Antibody design against a BrnT family toxin

A tryptophan stands out on the beta sheet of our target, a BrnT family toxin from Alphaproteobacteria. Arginines and greasy side chains share its sheet, and helices and a charged loop complete the site. The binder is an antibody Fv, with each chain numbered sequentially rather than by an antibody scheme.

Target sequence: MKIEYDEAKRLKILKERGLDLRESTEVLAGVYAEIEDARKDYGEARYRVWGFLRGRRVMLVWTPRGNAHRIITMRYAHEQEHEAIFRTLD

Starting design: VH: EVQLQQSGAELVRAGSSVKMSCKASGYDFTKFLMNWVKQRPGQGLEWIGYINAKNGKTKYNEKFKGKTTLTVDKSSSTAYMQLRSLTSEDSAVYFCARPGDDDATNAFAYWGQGTTLTVSS VL: DIQMTQTTSSLSASLGDRVTISCRASQDIIIFLNWYQQKPDGTVSLLIYYALRLASGVPSRFSGSGSGTDYSLTISNLEQEDIATYFCQQDLESPLTFGGGTKLEIK

The two are predicted to dock like this:
Amino acid sequence: MKIEYDEAKRLKILKERGLDLRESTEVLAGVYAEIEDARKDYGEARYRVWGFLRGRRVMLVWTPRGNAHRIITMRYAHEQEHEAIFRTLD
Amino acid sequence: EVQLQQSGAELVRAGSSVKMSCKASGYDFTKFLMNWVKQRPGQGLEWIGYINAKNGKTKYNEKFKGKTTLTVDKSSSTAYMQLRSLTSEDSAVYFCARPGDDDATNAFAYWGQGTTLTVSS
Amino acid sequence: DIQMTQTTSSLSASLGDRVTISCRASQDIIIFLNWYQQKPDGTVSLLIYYALRLASGVPSRFSGSGSGTDYSLTISNLEQEDIATYFCQQDLESPLTFGGGTKLEIK
């Protein structure tokens, strides 16, 4: 799986949240739920993903770049939000 | 500091048209959709639609198609809303609103102060 | 279209009280529910997004809960500045739709 990201944003998120966008490949390789972002007209599709990183609940946003995933952001997710999304998988 | 400054109150006759403005400052105007919301006196809020400030593409709530036209002027960082064939049902406060900076949400974190439109017979 | 219903149009409460405002969606909106506050002067601000996350600068006495079709906004330790009308709004799909609002007054 190929990923991209803005290096300056990766460093900011790593400093502020303790999350590295490079580890998004682990999230996308595991169990996750994905919903298309309602903001369709930013000129590109965006996808919101609730999954796991090292057993911790996370949420990330990505957009297609050819055959790569451009990772826009990642954060820890509250248990309640994460569980609600996973209920929609049935 | 993100600010959305709307044009002043309007008093106009039924049957005419009006164009109101929303001037943005404190951010890159082309990076966010500009949304418009209607509030009739004593009533809730209605989403009118949005305009993509970068390319001018719009999406309208079907209820407001034919009534409204959304435009932008990138050089002045200003969004406009025109209402045509005005009736008393168009008397309302109109807001512009922008999503927050968090890429993970579409919630409207920034609102203009509102423009009051009064349509007289 | 998704209908948003706030069955309580107004509430009265005392300073220091805990108040819960309800919102119901006509179909499952998962967690894509926002809460807005409109002050008496007409000023609108975002309180809550994703049903439970506080917007920047919002006091911790505000909290949100719910999923699926049923949602609540809770205000603990009411203060004078909390006099406002509160609107829920779904952003799962277009058209974006708002509840009818709940006006909160302090006795």

All structures here are computed, and the effects on binding are estimates that no experiment has checked.

Round 1 combines heavy N106->T / light I31->L / light L52->I. Heavy N106 hydrogen bonds to target D37 and R39, light I31 rests against target E81 and I85, and light L52 against target H78 and Q80. The variant is expected to be a much weaker binder. It has no reliable placement on the target, and we cannot tell which of these mild-looking swaps is responsible.

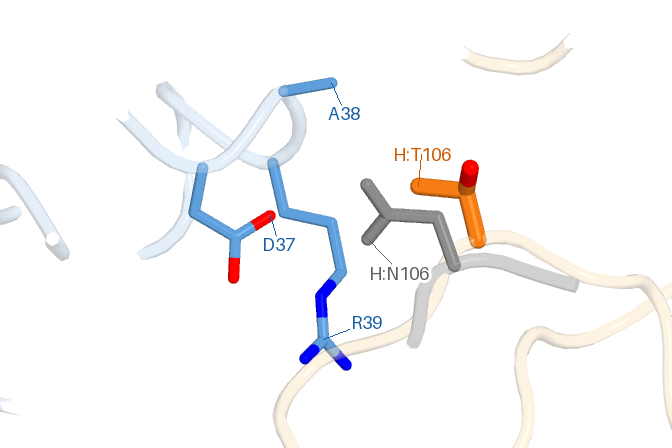
Heavy N106->T overlaid on the earlier pose near target D37, A38 and R39, with the old side chain gray, the new one orange and target residues blue. Dashes in these pictures mark polar contacts in a single prediction; only those that persist from model to model count as bonds in the text.

Round 2 tries light L52->T / light L92->F, replacing the leucine beside target H78 and Q80 and another that grazes target A38. This is predicted to diminish binding sharply. Again the complex is too uncertain to read, so the starting design remains the current lead.

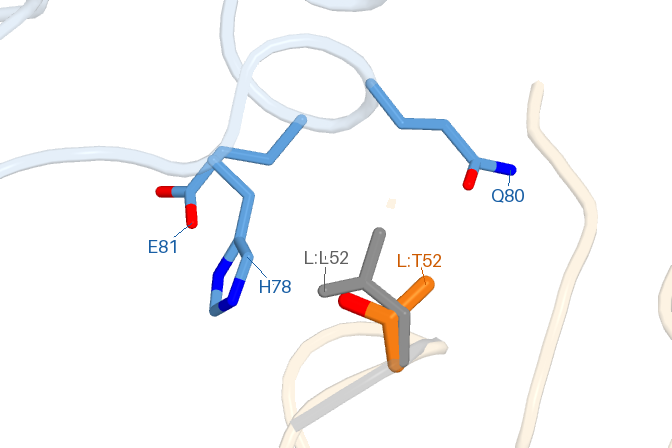
Light L52->T overlaid on the earlier pose near target H78, Q80 and E81.

Round 3 makes one swap, heavy D103->M. The aspartate forms salt bridges with target K9 and R46 and touches target I72. A weaker binder is expected, and no dependable pose emerges. A long, greasy side chain may sit poorly among these charges.

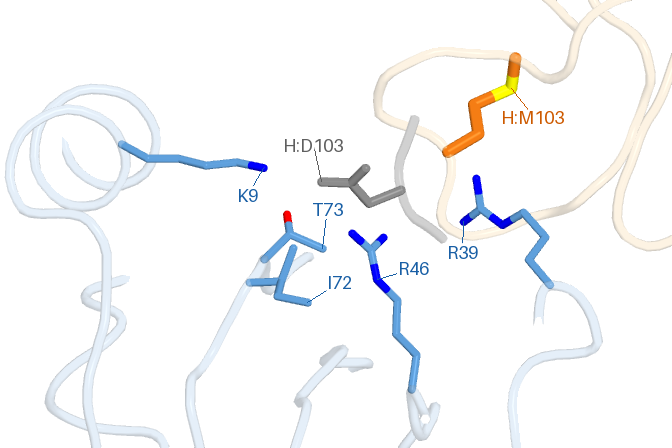
Heavy D103->M overlaid on the earlier pose near target K9, R46 and I72.

Round 4 tests light R53->L. In CDR-L2, this arginine hydrogen bonds to target H78 and pairs with target E81, while lying against the positively charged target R75. The swap is predicted to boost binding and gives us a new current lead. Leucine keeps contact with H78, and the backbone of light G66 gains a hydrogen bond to target Q80. Relief from charge repulsion probably outweighs the lost polar bonds.

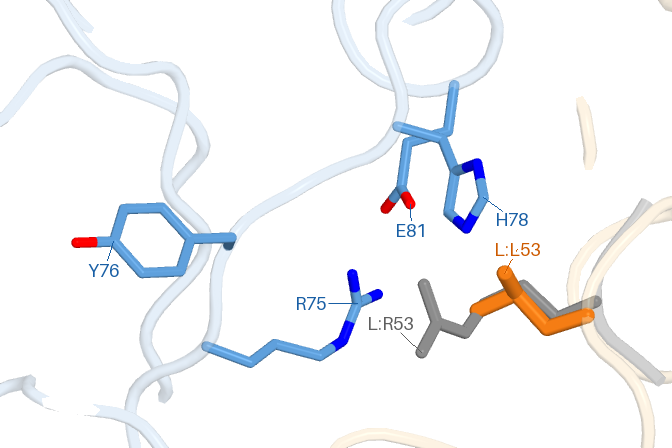
Light R53->L with target R75, H78 and E81.

Round 5 brings heavy N106->V / light I31->V / light L92->R, at positions touching target D37 and R39, E81 and I85, and marginally A38, respectively. Together they are predicted to diminish binding. Heavy V106 still meets R39 but cannot form the side-chain hydrogen bonds, light V31 falls short of I85, and light R92 only skims A38. Either loss could account for the result.

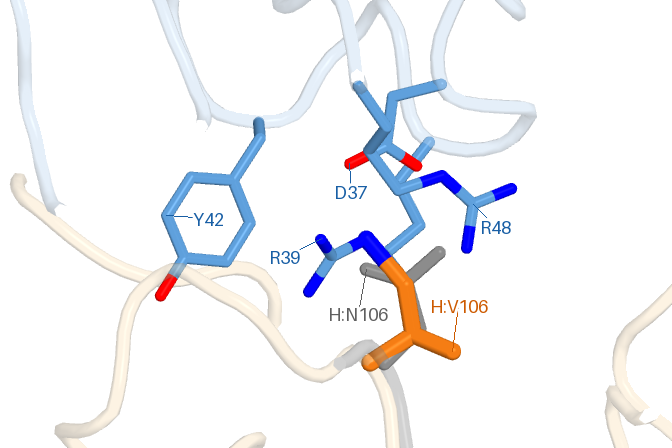
Heavy N106->V with target D37 and R39.

In round 6, heavy D103->G removes the side chain that pairs with target K9 and R46. Predicted binding stays about level, and the current lead is kept. Glycine merely brushes target V61 and T73, but neighboring heavy D102 now bonds to K9 through its backbone and forms a salt bridge with target R17. One aspartate seems to compensate for the other.

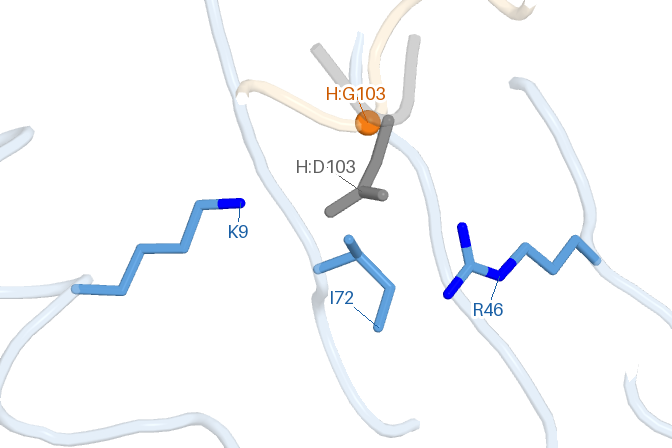
Heavy D103->G with target K9, R46 and I72.

Round 7 joins heavy L33->N / heavy K54->Y / heavy A104->D. In the current lead, L33 lies against target R39 and Y42, K54 has no lasting partner, and A104 touches target M59. Little change in binding is expected, and the swaps are dropped. Heavy D104 retains M59 and adds a salt bridge to target R75, while heavy N33 only grazes target D41 and heavy Y54 stays unengaged. Gain and loss may cancel.

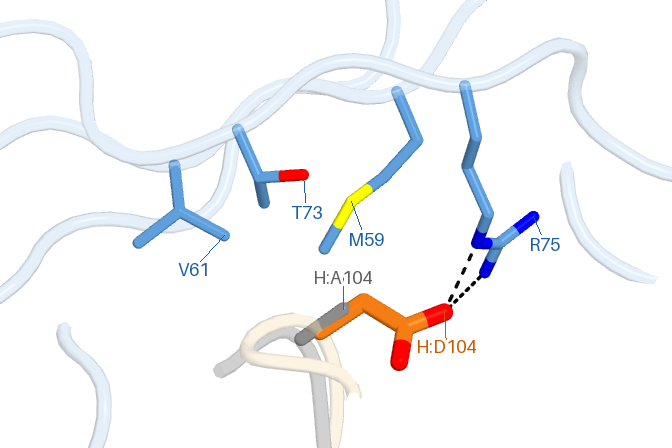
Heavy A104->D with target M59 and R75.

Round 8 makes heavy N35->D, at a position with no regular target contact. The variant is expected to bind about as well as the current lead, which stays. The aspartate does form a salt bridge with target R39, but the cost of stripping water from a charge may offset it.

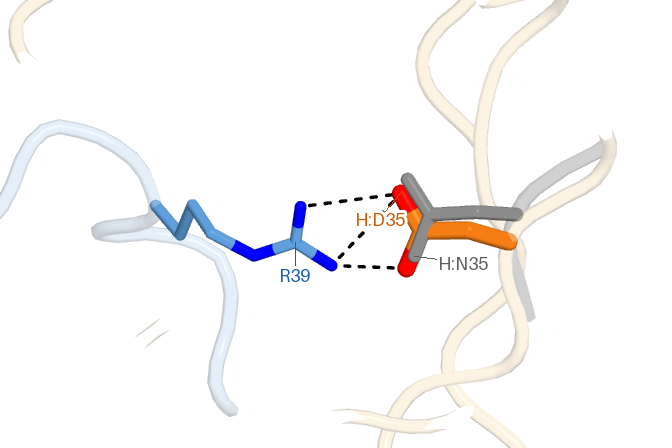
Heavy N35->D with target R39.

Round 9 tries heavy L33->F / light I30->Y / light F32->D. Heavy L33 touches target R39 and Y42, light I30 meets target A84, I85 and T88, and light F32 nestles among target I35, R48, W50 and I85. The prediction is a far weaker binder, with no trustworthy pose. Putting a charge into the largely hydrophobic surroundings of F32 is a plausible cause, though either new ring could also crowd the interface.

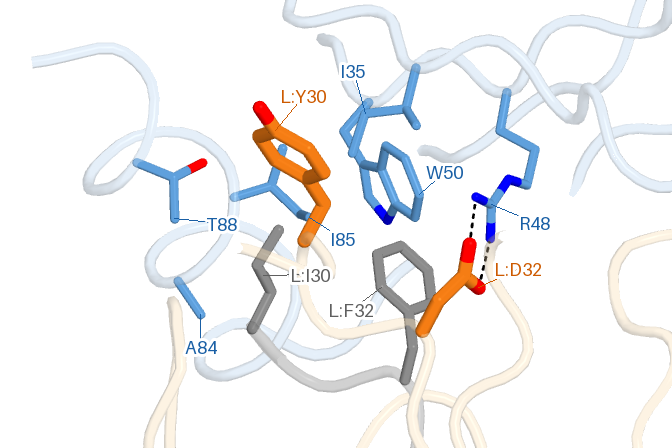
Light I30->Y / light F32->D with target I35, R48, W50, I85 and T88.

Round 10 reshapes the leucine against target R39 and Y42 with heavy L33->I. Binding is predicted to be essentially unchanged, so leucine stays. Isoleucine keeps Y42 but loses R39, and heavy N52 gains a hydrogen bond to the Y42 backbone, apparently an even trade.

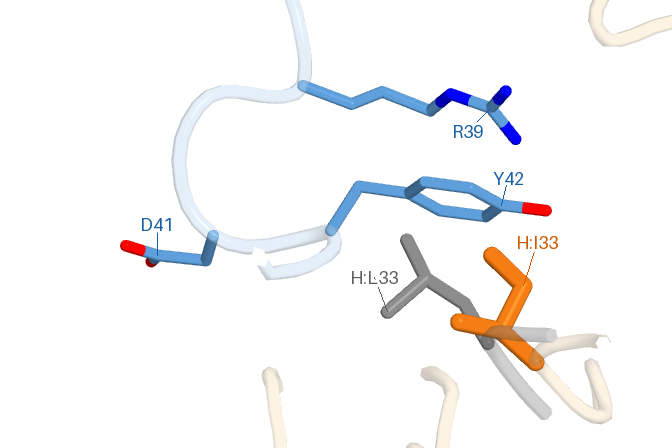
Heavy L33->I with target R39, D41 and Y42.

Round 11 combines heavy N52->V / heavy N106->Y / light F32->E. The asparagines hydrogen bond to the target's loop, N52 at the D41 backbone and N106 at D37 and R39, while F32 sits against target W50 and its neighbors. The set is predicted to diminish binding greatly, and no credible placement is found. Disturbing the polar and hydrophobic contacts at once may be too much.

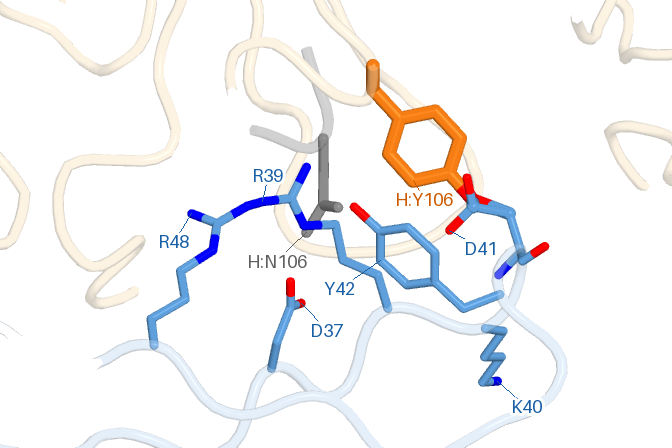
Heavy N106->Y with target D37, R39 and Y42.

Round 12 pairs heavy D103->G / light L53->R, replacing the partner of target K9 and R46 and the leucine against target H78. This variant is expected to be a weaker binder. Heavy D102 compensates as in round 6, while the arginine regains target E81 and again crowds target R75. Since the glycine alone is neutral, the arginine is the likely cause.

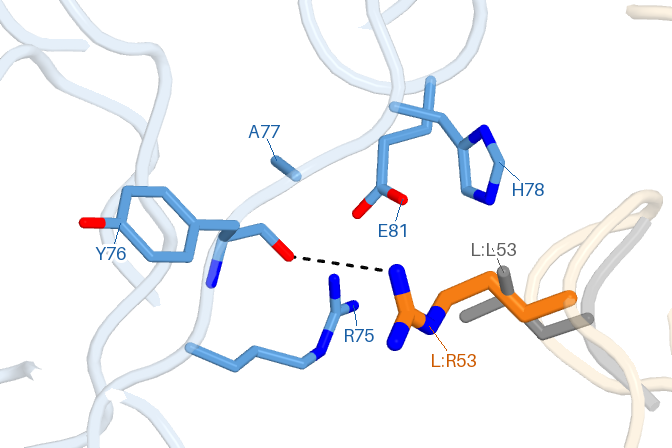
Light L53->R with target R75, H78 and E81.

Round 13 makes light Y50->H / light L52->P. The tyrosine hydrogen bonds to target R48 and leans on target W50, and the leucine contacts target H78 and Q80. These swaps are predicted to diminish binding. Both replacements make only glancing contact, suggesting that they are too short to fill this part of the interface.

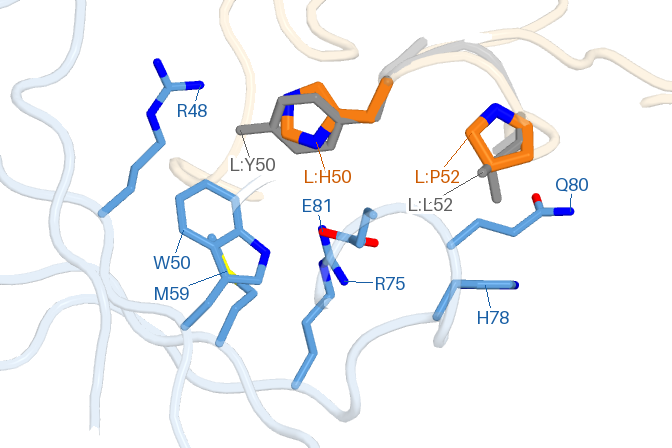
Light Y50->H / light L52->P with target R48, W50, H78 and Q80.

Round 14 tests heavy Y50->W / heavy D103->Q / light S94->L. Heavy Y50 hydrogen bonds to target D41, heavy D103 pairs with target K9 and R46, and light S94 has no consistent contact. The result is expected to be a stronger binder and becomes the current lead. Tryptophan rests against D41, glutamine keeps target I72, and leucine brushes target A38. Heavy D102 picks up target R17, and heavy N52 and N106 gain hydrogen bonds to target Y42. These neighboring adjustments may explain the gain, but no single swap can be credited.

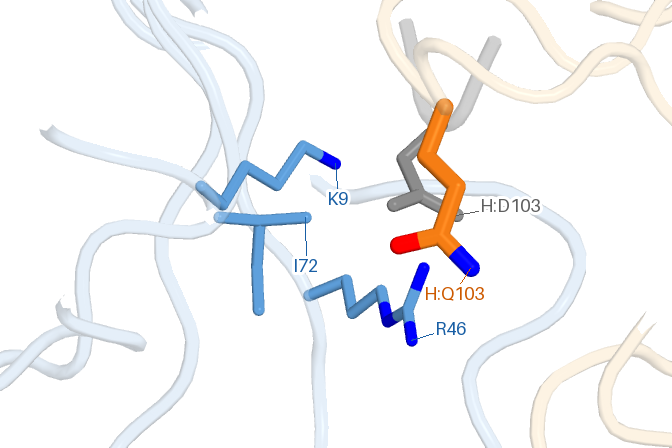
Heavy D103->Q with target K9, R46 and I72.

Round 15 applies heavy Q103->G / heavy A104->D in CDR-H3, where the glutamine touches target I72 and the alanine now just skims target M59, V61, T73 and R75. The pair is predicted to boost binding, and both swaps enter the current lead. Heavy D104 meets M59 and forms a salt bridge with R75, heavy D102 adds one with target K9, and light Y50 reaches M59, although the new bonds to target Y42 disappear. Glycine may give the loop freedom to place both acids. Each replacement appeared earlier in a neutral variant, so context seems to matter.

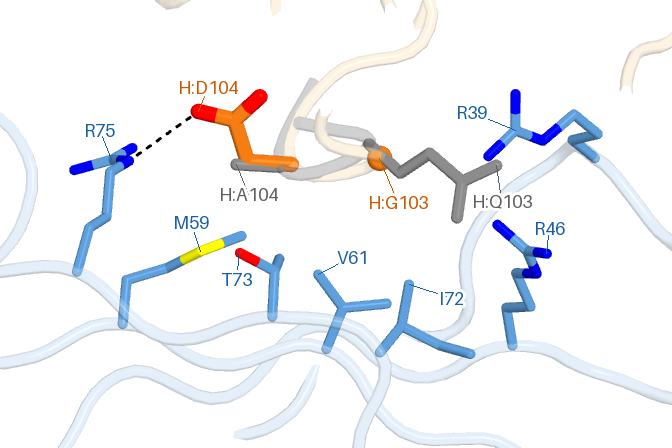
Heavy Q103->G / heavy A104->D with target M59, I72, T73 and R75.

Round 16 tries light F32->L / light Y50->F / light L53->M. F32 contacts target I35, R48, W50 and I85, Y50 bonds to R48 and touches target W50 and M59, and L53 meets target H78. A much weaker binder is expected. The new leucine at 32 scarcely reaches R48 and loses the rest, phenylalanine cannot make the hydrogen bond, and methionine spans target R75 and H78. With neither replacement covering target W50, lost packing is a likely explanation.

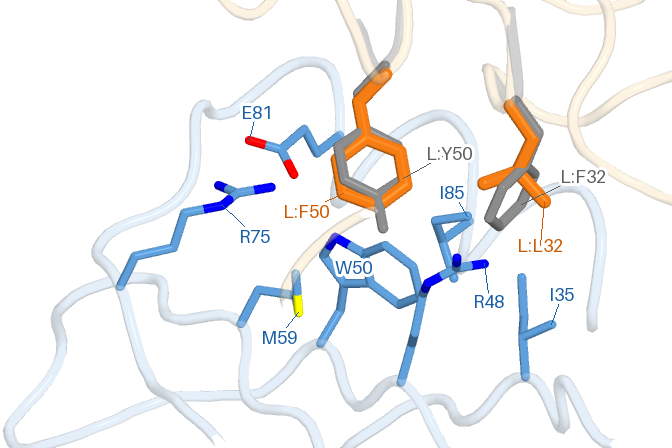
Light F32->L / light Y50->F with target I35, R48, W50, M59 and I85.

Round 17 combines heavy K54->Y / heavy N106->R, changing an unengaged lysine and the asparagine bonded to target D37 and R39. Binding is predicted to diminish steeply. The arginine pairs with D37 but approaches the like charge of target R48, the pose shifts, and heavy D102 loses its bridge to target R17. The tyrosine again finds no partner, so the arginine is the likelier culprit.

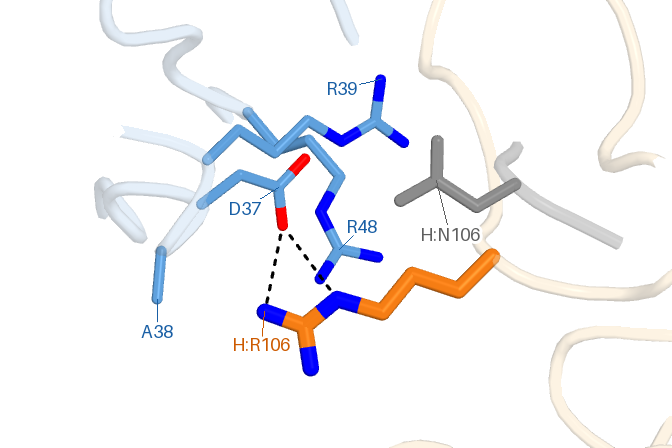
Heavy N106->R with target D37, R39 and R48.

Round 18 makes heavy G103->L / light L92->F / light E93->S. The glycine lightly touches target V61 and T73, and both light residues graze target A38. This is expected to be a weaker binder. Leucine reaches target I72, the light replacements remain marginal, and light Y50 loses target M59. Reduced loop freedom could contribute, but the contacts do not settle the cause.

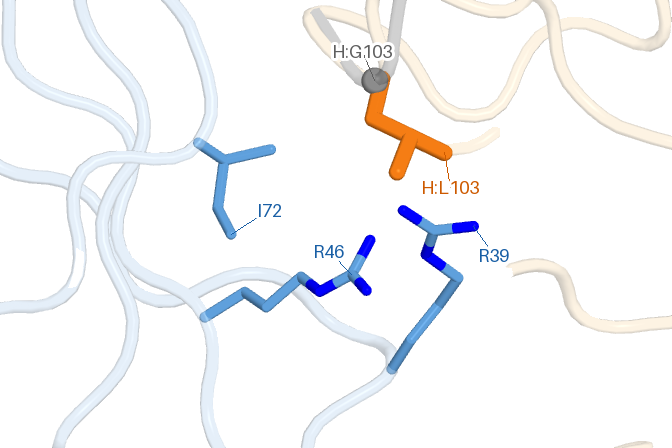
Heavy G103->L with target R39, R46 and I72.

The best design overall comes from round 15 and carries heavy Y50->W / heavy D103->G / heavy A104->D / light R53->L / light S94->L. It is expected to be a far stronger binder than the start, and its interface is modeled with confidence.

Final design: VH: EVQLQQSGAELVRAGSSVKMSCKASGYDFTKFLMNWVKQRPGQGLEWIGWINAKNGKTKYNEKFKGKTTLTVDKSSSTAYMQLRSLTSEDSAVYFCARPGDDGDTNAFAYWGQGTTLTVSS VL: DIQMTQTTSSLSASLGDRVTISCRASQDIIIFLNWYQQKPDGTVSLLIYYALLLASGVPSRFSGSGSGTDYSLTISNLEQEDIATYFCQQDLELPLTFGGGTKLEIK

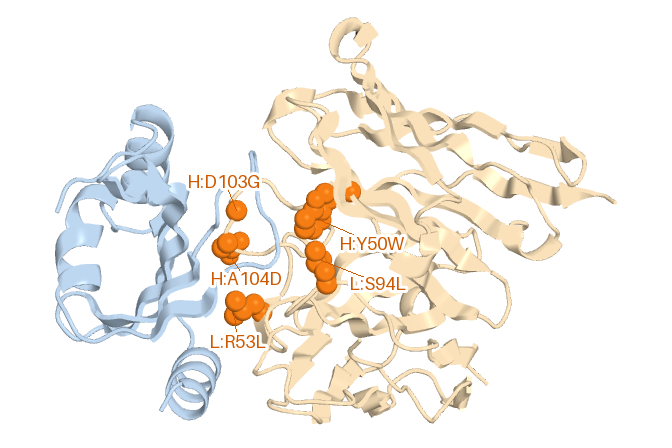
The final complex, with the target pale blue, the binder pale orange and side chains that differ from the start as orange spheres.

The predictions favor a binder that covers the target's hydrophobic surface and complements its positive charges. Aromatic light F32 and Y50 lie against target W50, with the tyrosine also bonding to target R48. Aliphatic light I30, I31, L52 and L53 cover the stretch from target H78 to T88. Acidic heavy D102 and D104 meet target K9, R17 and R75, with glycine between them, while heavy N106 supplies compact, neutral hydrogen bonding to target D37 and R39, beside heavy L33.

The models argue against arginine at light 53 or heavy 106, where it faces a target arginine, and against long hydrophobic side chains at heavy 103. They also favor leaving light F32, light Y50, light L52 and heavy N106 intact. Apart from light 53 and methionine at heavy 103, these warnings rest on combined swaps and are less certain for any one position.